Designing an antibody Fv against a PqqD family chaperone

The target is a lasso peptide biosynthesis PqqD family chaperone from an unclassified Alteromonas.

Target sequence: MQAPIGKTSLITKNQDIVDASIDGETVMMSLENGEYYGLDPIASMIWDSLHTPLTVDGLIDTLMSEYEVSPETCLKDVLAFLESLRQHNLISVEA

Starting Fv, with heavy chain (HC) and light chain (LC) each numbered sequentially: VH: QVQLQQSGAELARPGASVKLSCKATGYTSNFYSIQWVKQRPGQGMEWIGAISTLFGTARYTQKFKGKATLTADKSSSTAFMQLRSLASEDSAVYYCARFDLLFLRGLDFYWGQGTTLTVSS VL: QAVVTQESALTTSPGETVTLTCRSSTGAITEFQFLNWVQEKPDHLFTGLIGGTKFRSPGVPARFSGSLIGDKAALTITGAQTEDEAIYFCALSINGGWVFGGGTKLTVL

Backbone model:
Amino acid sequence: MQAPIGKTSLITKNQDIVDASIDGETVMMSLENGEYYGLDPIASMIWDSLHTPLTVDGLIDTLMSEYEVSPETCLKDVLAFLESLRQHNLISVEA
Amino acid sequence: QVQLQQSGAELARPGASVKLSCKATGYTSNFYSIQWVKQRPGQGMEWIGAISTLFGTARYTQKFKGKATLTADKSSSTAFMQLRSLASEDSAVYYCARFDLLFLRGLDFYWGQGTTLTVSS
Amino acid sequence: QAVVTQESALTTSPGETVTLTCRSSTGAITEFQFLNWVQEKPDHLFTGLIGGTKFRSPGVPARFSGSLIGDKAALTITGAQTEDEAIYFCALSINGGWVFGGGTKLTVL
Repeated sequence: MQAPIGKTSLITKNQDIVDASIDGETVMMSLENGEYYGLDPIASMIWDSLHTPLTVDGLIDTLMSEYEVSPETCLKDVLAFLESLRQHNLISVEA
Repeated sequence: QVQLQQSGAELARPGASVKLSCKATGYTSNFYSIQWVKQRPGQGMEWIGAISTLFGTARYTQKFKGKATLTADKSSSTAFMQLRSLASEDSAVYYCARFDLLFLRGLDFYWGQGTTLTVSS
Repeated sequence: QAVVTQESALTTSPGETVTLTCRSSTGAITEFQFLNWVQEKPDHLFTGLIGGTKFRSPGVPARFSGSLIGDKAALTITGAQTEDEAIYFCALSINGGWVFGGGTKLTVL
């Protein structure tokens, strides 16, 4: 059982992901499981922000500078989205 | 199974506003957007815009900025499109379609049944 | 202003293989492209057939397949059936929005 993702968790893109961004949207392929994933513009910005490892708080700061969203909504949605990325083996999480 | 249920037909007067709904059921994903598409007879398909479950943000094609407002209620899994300042050219069938934000293999669009809007004086 | 181009009409016969194409004015369509093939049947019945360039949506018959041919996306119906008579749209995501082709009317005689 994996620990919950929290504000201070460090998020890193996993290796073996081939991706391309076109017009602010991203298509990714995991070499590990051979699956394809697609990200709309907001999800793409989350993914692009992880070009270097970031804490969840760091990611929130970045997203709130770009979008009009309450801190509560941003945190809730980002945590849930990152959990989905982790379940698909697209990111690694260090507590 | 994902299903989209749209609100019933609307009859409106010029200058009025209408709010159309699109309720999604059968979800297994928390991350999708609802696309809105306009179809008039003989005029093909026009993408109006989309609203994402991520942050509840909407985006629009330039033609529909100021005409359409997209909102969503995540607790009821319902998306809404309000069309304002109605005119005869707004008479059309309006579709919602679901697009998964993080999809696997071929699950791009699930279409609603459409809502017919008639604007008459 | 991006334009998505499709054949306006094609005619085939039951049992035949037919291929519909989709071209973007913005450049070659690649496997890293958001693209969807959509079937419109009478009474405004819309069904997503292919997501991305090649991934058949659940419940779509195996005779429908998506591929890339040169710079274009293609929808192939292998062994067309009379119920496949429909209008087929190609939709492509460009600049964060969807652009629809004009649709291909497929007649099966």

All structures and effects described here are unverified predictions, computed rather than measured.

1. HC T57S + HC L104S. In the starting design, our first reference, HC Thr57 in CDR-H2 touches target Ile42, and HC Leu104 in CDR-H3 lies against target Tyr37. Our model suggests that the pair enhances recognition of the target. HC Ser57 keeps its contact, HC Ser104 only grazes the target, and HC Phe99, Leu101 and Leu107 gain contacts with target Gly38, Leu39 and Val27, respectively. Less bulk may let CDR-H3 settle closer. This mutant becomes the reference.

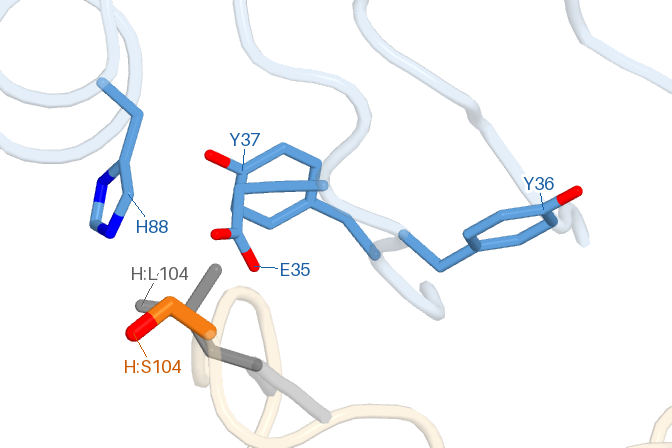
HC L104S near target Glu35, Tyr36, Tyr37 and His88, with the old side chain gray, the new one orange and the target blue. These views use one predicted model apiece and draw its polar contacts as dashes; only those that persist from model to model count as bonds in the text.

2. HC F55N + LC Q33T + LC I94L. HC Phe55 fills a largely hydrophobic pocket lined by target Ile42, Leu63, Tyr67, Val69, Cys74, Asp77 and Val78. LC Gln33 skims target Ile22 and Val27, and LC Ile94 skims target Asp23. The predicted verdict is greatly reduced binding. The Fv docks differently, with HC Asn55 hydrogen-bonded to the backbone of target Leu31 and Glu32. A polar amide is probably a poor anchor for the pocket.

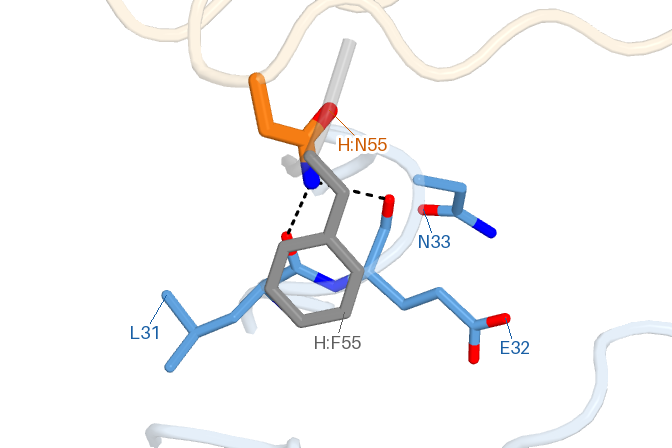
HC F55N near target Leu31, Glu32 and Asn33, with the old binder laid onto the new pose.

3. HC S57R + LC F32I + LC G96P. HC Ser57 touches target Ile42, LC Phe32 covers target Val18, Ala20 and Val27, and LC Gly96 forms a backbone hydrogen bond with target Asp23. Computed for this mutant: much weaker binding. HC Arg57 also reaches target Tyr67, LC Ile32 loses target Val18, and LC Pro96 makes no lasting contact. Proline lacks a backbone NH and restricts the loop, which may explain the loss.

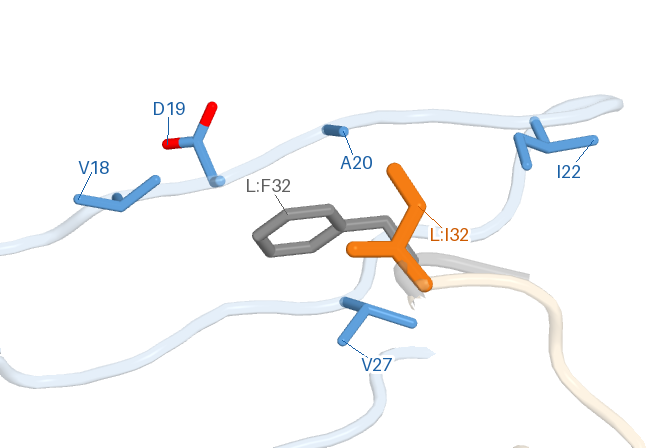
LC F32I beside target Val18, Asp19, Ala20, Ile22 and Val27.

4. HC F55R + HC S57W + LC K54H. HC Phe55 occupies the pocket, HC Ser57 meets target Ile42 at its rim, and LC Lys54 brushes target Tyr36. Our model suggests that these mutations severely hinder recognition. No reliable complex emerges, so the new contacts are unknown. Burying a charge in the pocket is likely costly, and tryptophan may crowd its entrance.

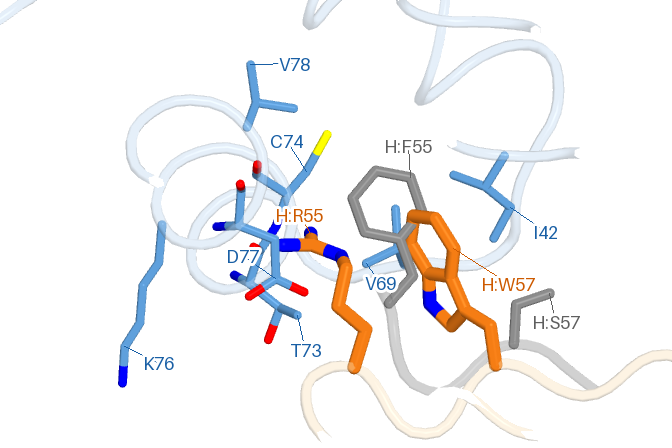
HC F55R + HC S57W laid onto the earlier pose, near target Ile42, Val69, Cys74, Asp77 and Val78.

5. HC S52Y + HC L101R + HC L102F. HC Ser52 hydrogen-bonds to target Asp40, HC Leu101 contacts target Leu39 and Asp40, and HC Leu102 nestles among target Tyr37, Leu39, Phe81, Ser84 and Leu85. The modelled verdict is sharply reduced binding. HC Tyr52 trades its hydrogen bond for packing, HC Arg101 bonds to the backbone of target Gly38, and HC Phe102 stays in the same hollow. HC Ser57 loses target Ile42, and the salt bridge from HC Arg59 to target Glu25 breaks. The added bulk may push neighboring residues away.

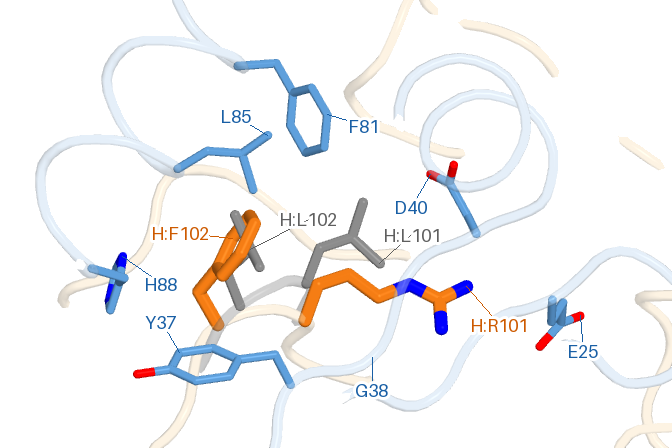
HC L102F + HC L101R among target Tyr37, Gly38, Asp40, Phe81, Leu85 and His88.

6. HC F55L + HC L101V + HC F103W. HC Phe55 fills the pocket, HC Leu101 lies on target Leu39 and Asp40, and HC Phe103 hardly reaches target Tyr36 and Tyr37. Computed for this mutant: tighter binding. HC Leu55 retains target Ile42, Leu63, Cys74 and Asp77. HC Val101 and Trp103 form backbone hydrogen bonds with target Asp40 and Gly38, respectively, and the tryptophan packs against target Val27 and Tyr37. Closer pairing of CDR-H3 with the target backbone probably helps, though the mutations' separate shares are unknown. This becomes the reference.

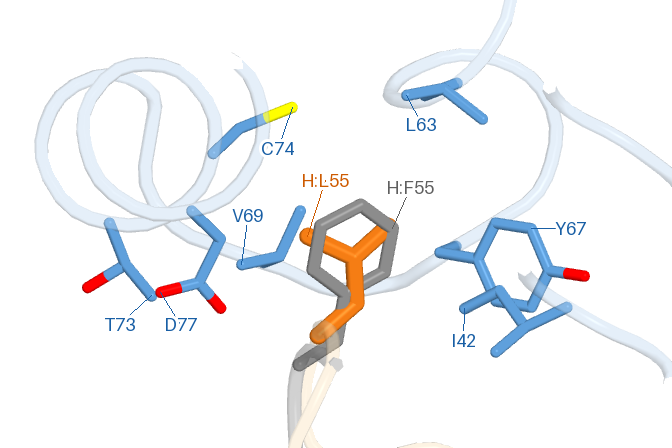
HC F55L among target Ile42, Leu63, Tyr67, Val69, Cys74 and Asp77.

7. HC L55F + HC W103F. These reversions replace the leucine in the pocket and the tryptophan lying on target Val27, Tyr37 and Gly38. Our model suggests that they hinder recognition. HC Phe55 regains the wider pocket contacts, but HC Phe103 has no steady partner and HC Val101 loses its backbone bond to target Asp40. Fuller pocket packing apparently does not make up for a looser CDR-H3.

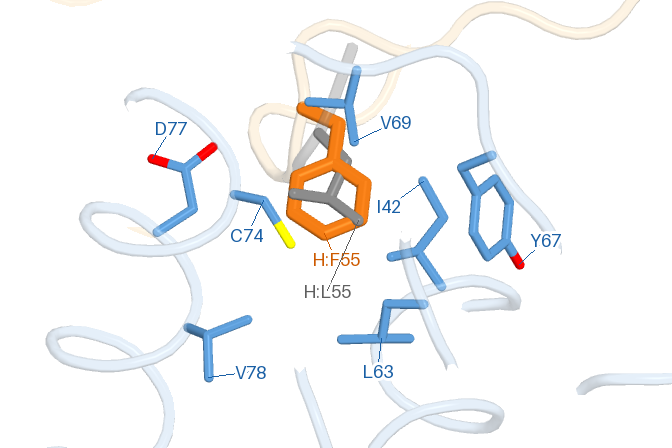
HC L55F among target Ile42, Leu63, Tyr67, Val69, Cys74, Asp77 and Val78.

8. HC S57T + HC V101A + HC S104P. HC Ser57 touches target Ile42 and Tyr67, HC Val101 contacts target Asp40 and Phe81, and HC Ser104 rests on target Tyr37. The predicted verdict is greatly reduced binding. HC Thr57 and Pro104 keep those partners. HC Ala101 retains the backbone bond but loses its packing, and HC Trp103 slips off target Val27. Alanine may leave a gap, or proline may strain the loop.

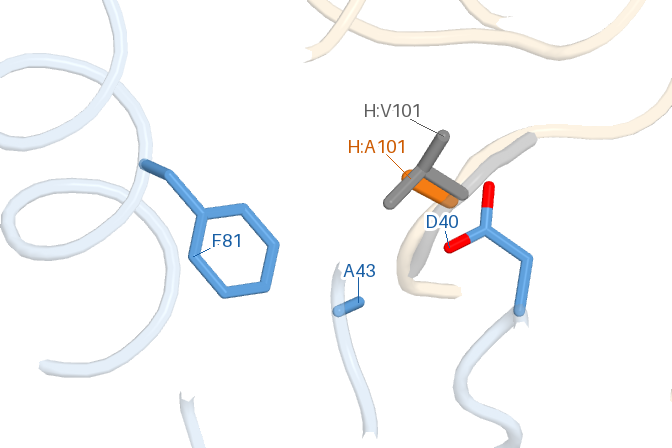
HC V101A beside target Asp40, Ala43 and Phe81.

9. HC S52D + HC W103R + LC N95S. HC Ser52 bonds to target Asp40, HC Trp103 lies on target Val27, Tyr37 and Gly38, and the LC Asn95 backbone bonds to target Asp23. Computed for this mutant: far weaker binding. LC Ser95 preserves its bond, but HC Asp52 puts a negative charge beside target Asp40, and HC Arg103 scarcely meets the target. Repulsion and the loss of the tryptophan's contacts are both plausible causes.

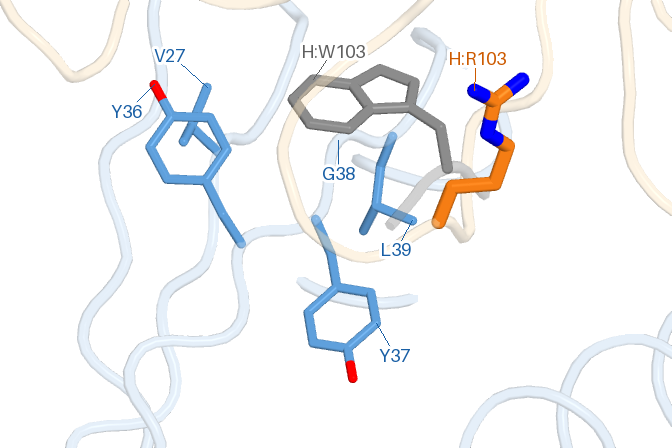
HC W103R near target Val27, Tyr36, Tyr37, Gly38 and Leu39.

10. HC S104A + HC R105K + LC F32I. HC Ser104 touches target Tyr37, HC Arg105 pairs with the backbone of target Tyr36, and LC Phe32 covers target Val18, Ala20 and Val27. Our model suggests that these mutations have little effect on recognition. HC Ala104 and Lys105 keep the same contacts, while LC Ile32 exchanges target Val18 for Ile22. The side chains are probably similar enough to substitute, even though HC Ser52 and Arg59 lose their polar bonds. The reference stays.

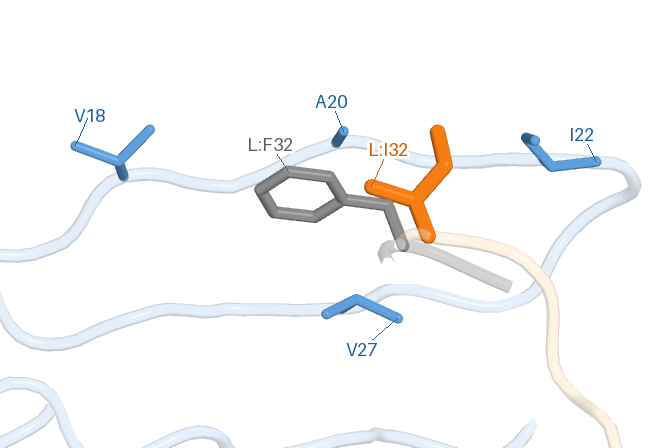
LC F32I beside target Val18, Ala20, Ile22 and Val27.

11. HC T53R + HC R59W + LC F32W. HC Thr53 grazes target Asp77, HC Arg59 touches target Pro41 and forms a salt bridge with target Glu25, and LC Phe32 covers target Val18, Ala20 and Val27. The computed verdict is sharply reduced binding. HC Arg53 and LC Trp32 gain no partners, and HC Trp59 gives up the bridge to lie on target Pro41 and Ile42. HC Phe31 and Leu55 lose packing against target Asp77, suggesting that bulk disturbs the fit around the pocket.

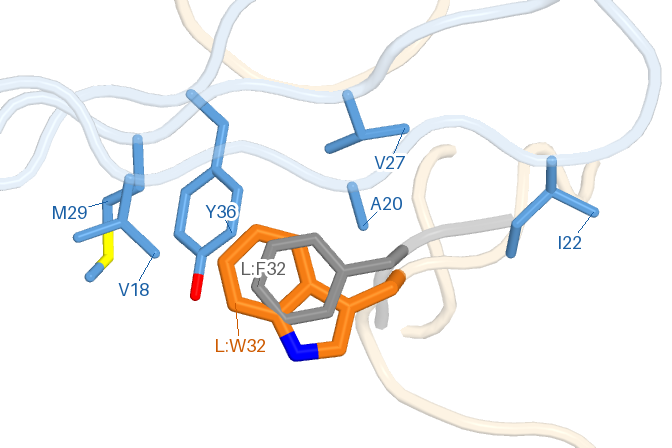
LC F32W near target Val18, Ala20, Ile22, Val27, Met29 and Tyr36.

12. HC S104G + LC F34T + LC S93I. HC Ser104 touches target Tyr37, LC Phe34 spans target Glu25, Val27, Gly38 and Leu39, and LC Ser93 hydrogen-bonds to target Glu25. Computed for this mutant: much weaker binding. HC Gly104 and LC Thr34 make only glancing contact, and LC Ile93 meets the glutamate without bonding to it. Removing a broad aromatic contact and a polar partner together likely undermines the LC side of the interface.

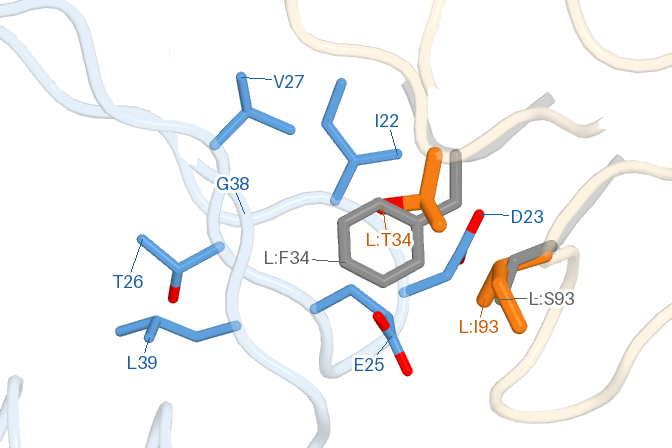
LC F34T + LC S93I near target Asp23, Glu25, Thr26, Val27, Gly38 and Leu39.

13. LC F32I + LC S93H. LC Phe32 covers target Val18, Ala20 and Val27, while LC Ser93 bonds to target Glu25. Our model suggests that the pair strongly hinders recognition. LC Ile32 touches target Ile22 and Val27, and LC His93 keeps the hydrogen bond, but LC Glu31 loses target Tyr36 and HC Trp103 loses target Val27. Since LC F32I is tolerated in mutant 10, the histidine's bulk is the likelier cause.

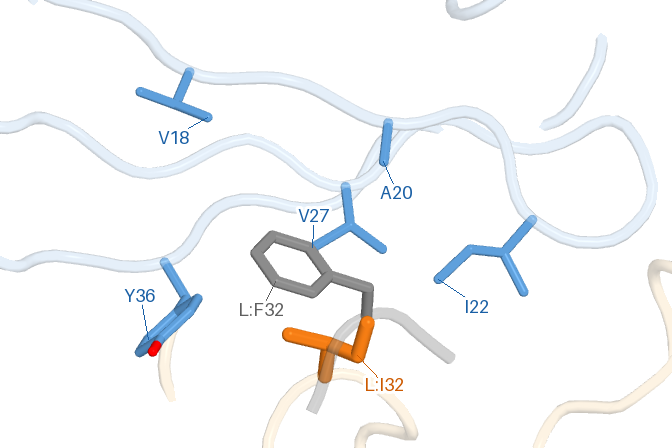
LC F32I near target Val18, Ala20, Ile22, Val27 and Tyr36.

14. HC S57T + LC T30R + LC F55Y. HC Ser57 touches target Ile42 and Tyr67, LC Thr30 has no steady partner, and LC Phe55 rests on target Tyr36. The predicted verdict is improved binding. HC Thr57 keeps only target Tyr67, and LC Tyr55 loses contact. LC Arg30 reaches target Ile22, however, and LC Thr26 and Gln33 gain hydrogen bonds to target Asp23. Better engagement of CDR-L1 may outweigh the loss of the HC Arg59 salt bridge and some HC Trp103 packing. This becomes the reference.

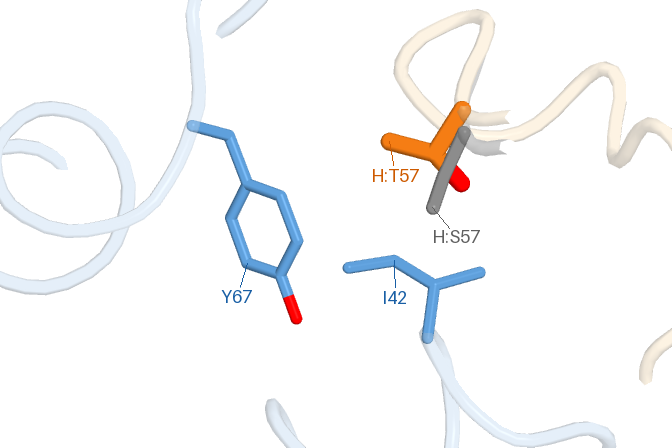
HC S57T beside target Ile42 and Tyr67.

15. HC L54P + HC L102I. HC Leu54 sits among target Ile42, Ala43, Ile46, Asp77 and Phe81, and HC Leu102 among target Tyr37, Leu39, Ser84 and His88. Computed for this mutant: far weaker binding. The model finds no dependable way to dock it. Proline could distort CDR-H2 and remove hydrophobic packing, while isoleucine's branch near the backbone may fit the hollow poorly.

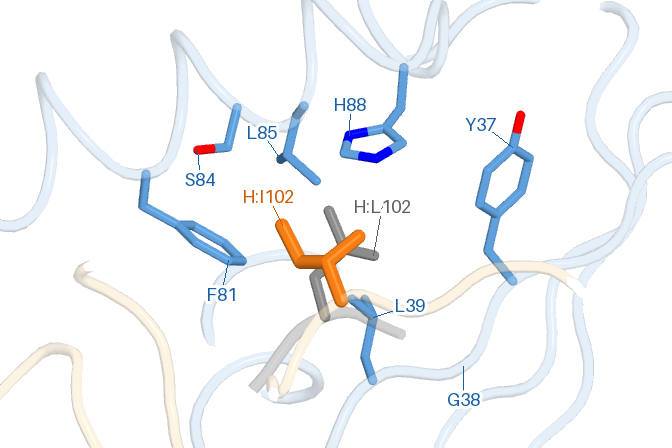
HC L102I near target Tyr37, Leu39, Phe81, Ser84, Leu85 and His88.

16. HC F31Y + HC T57I + HC L102Y. HC Phe31 in CDR-H1 lies on target Asp77, Ala80 and Phe81, HC Thr57 touches target Tyr67, and HC Leu102 occupies the hollow beside target Tyr37. Our model suggests that these mutations hinder recognition. HC Ile57 adds target Ile42, but HC Tyr31 keeps only target Ala80, and HC Tyr102 merely skims target Tyr37 and Gly38. The tyrosines may be too large or polar for these sites.

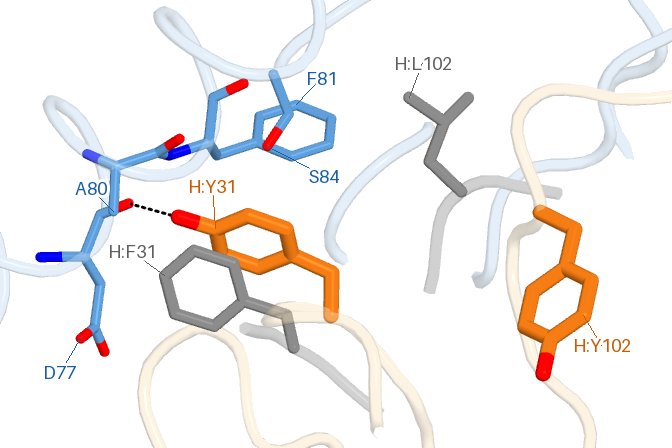
HC L102Y + HC F31Y with target Asp77, Ala80, Phe81 and Ser84, the old binder laid onto the new pose.

Mutant 14 is the best design overall, with a confidently modelled interface and predicted binding far better than at the start. It carries HC F55L + HC L101V + HC F103W + HC L104S + LC T30R + LC F55Y, and HC position 57 is back to threonine.

Final sequence: VH: QVQLQQSGAELARPGASVKLSCKATGYTSNFYSIQWVKQRPGQGMEWIGAISTLLGTARYTQKFKGKATLTADKSSSTAFMQLRSLASEDSAVYYCARFDVLWSRGLDFYWGQGTTLTVSS VL: QAVVTQESALTTSPGETVTLTCRSSTGAIREFQFLNWVQEKPDHLFTGLIGGTKYRSPGVPARFSGSLIGDKAALTITGAQTEDEAIYFCALSINGGWVFGGGTKLTVL

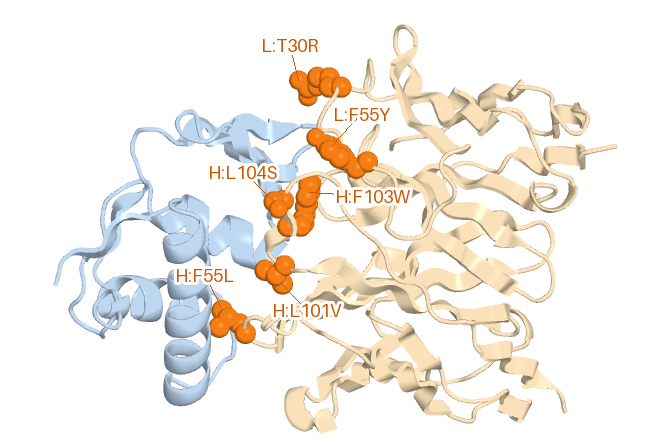
The final complex, with the target pale blue, the binder pale orange and side chains that differ from the start as orange spheres.

The predictions favor hydrophobic anchors against the target's helices: phenylalanine at HC 31, leucine at HC 54, and leucine or phenylalanine at HC 55 in the pocket by target Leu63 and Cys74. In CDR-H3 they favor valine at HC 101, leucine at HC 102, tryptophan at HC 103 and serine or alanine at HC 104, with the loop's backbone bonded to target Tyr36, Gly38 and Asp40. Around target Val27, they favor phenylalanine at LC 34 and phenylalanine or isoleucine at LC 32.

The target's acidic residues appear to suit small hydrogen-bonding partners, with serine at HC 52 for target Asp40 and at LC 93 for target Glu25. LC Thr26 and Gln33 bond to target Asp23, and HC Lys74 pairs with target Asp77.

The predictions disfavor polar or charged side chains at HC 55, an acid at HC 52, bulk at LC 93, aromatic rings at HC 102, and proline at HC 54, HC 104 or LC 96. Every mutant combines mutations, so these preferences at single positions remain inferences.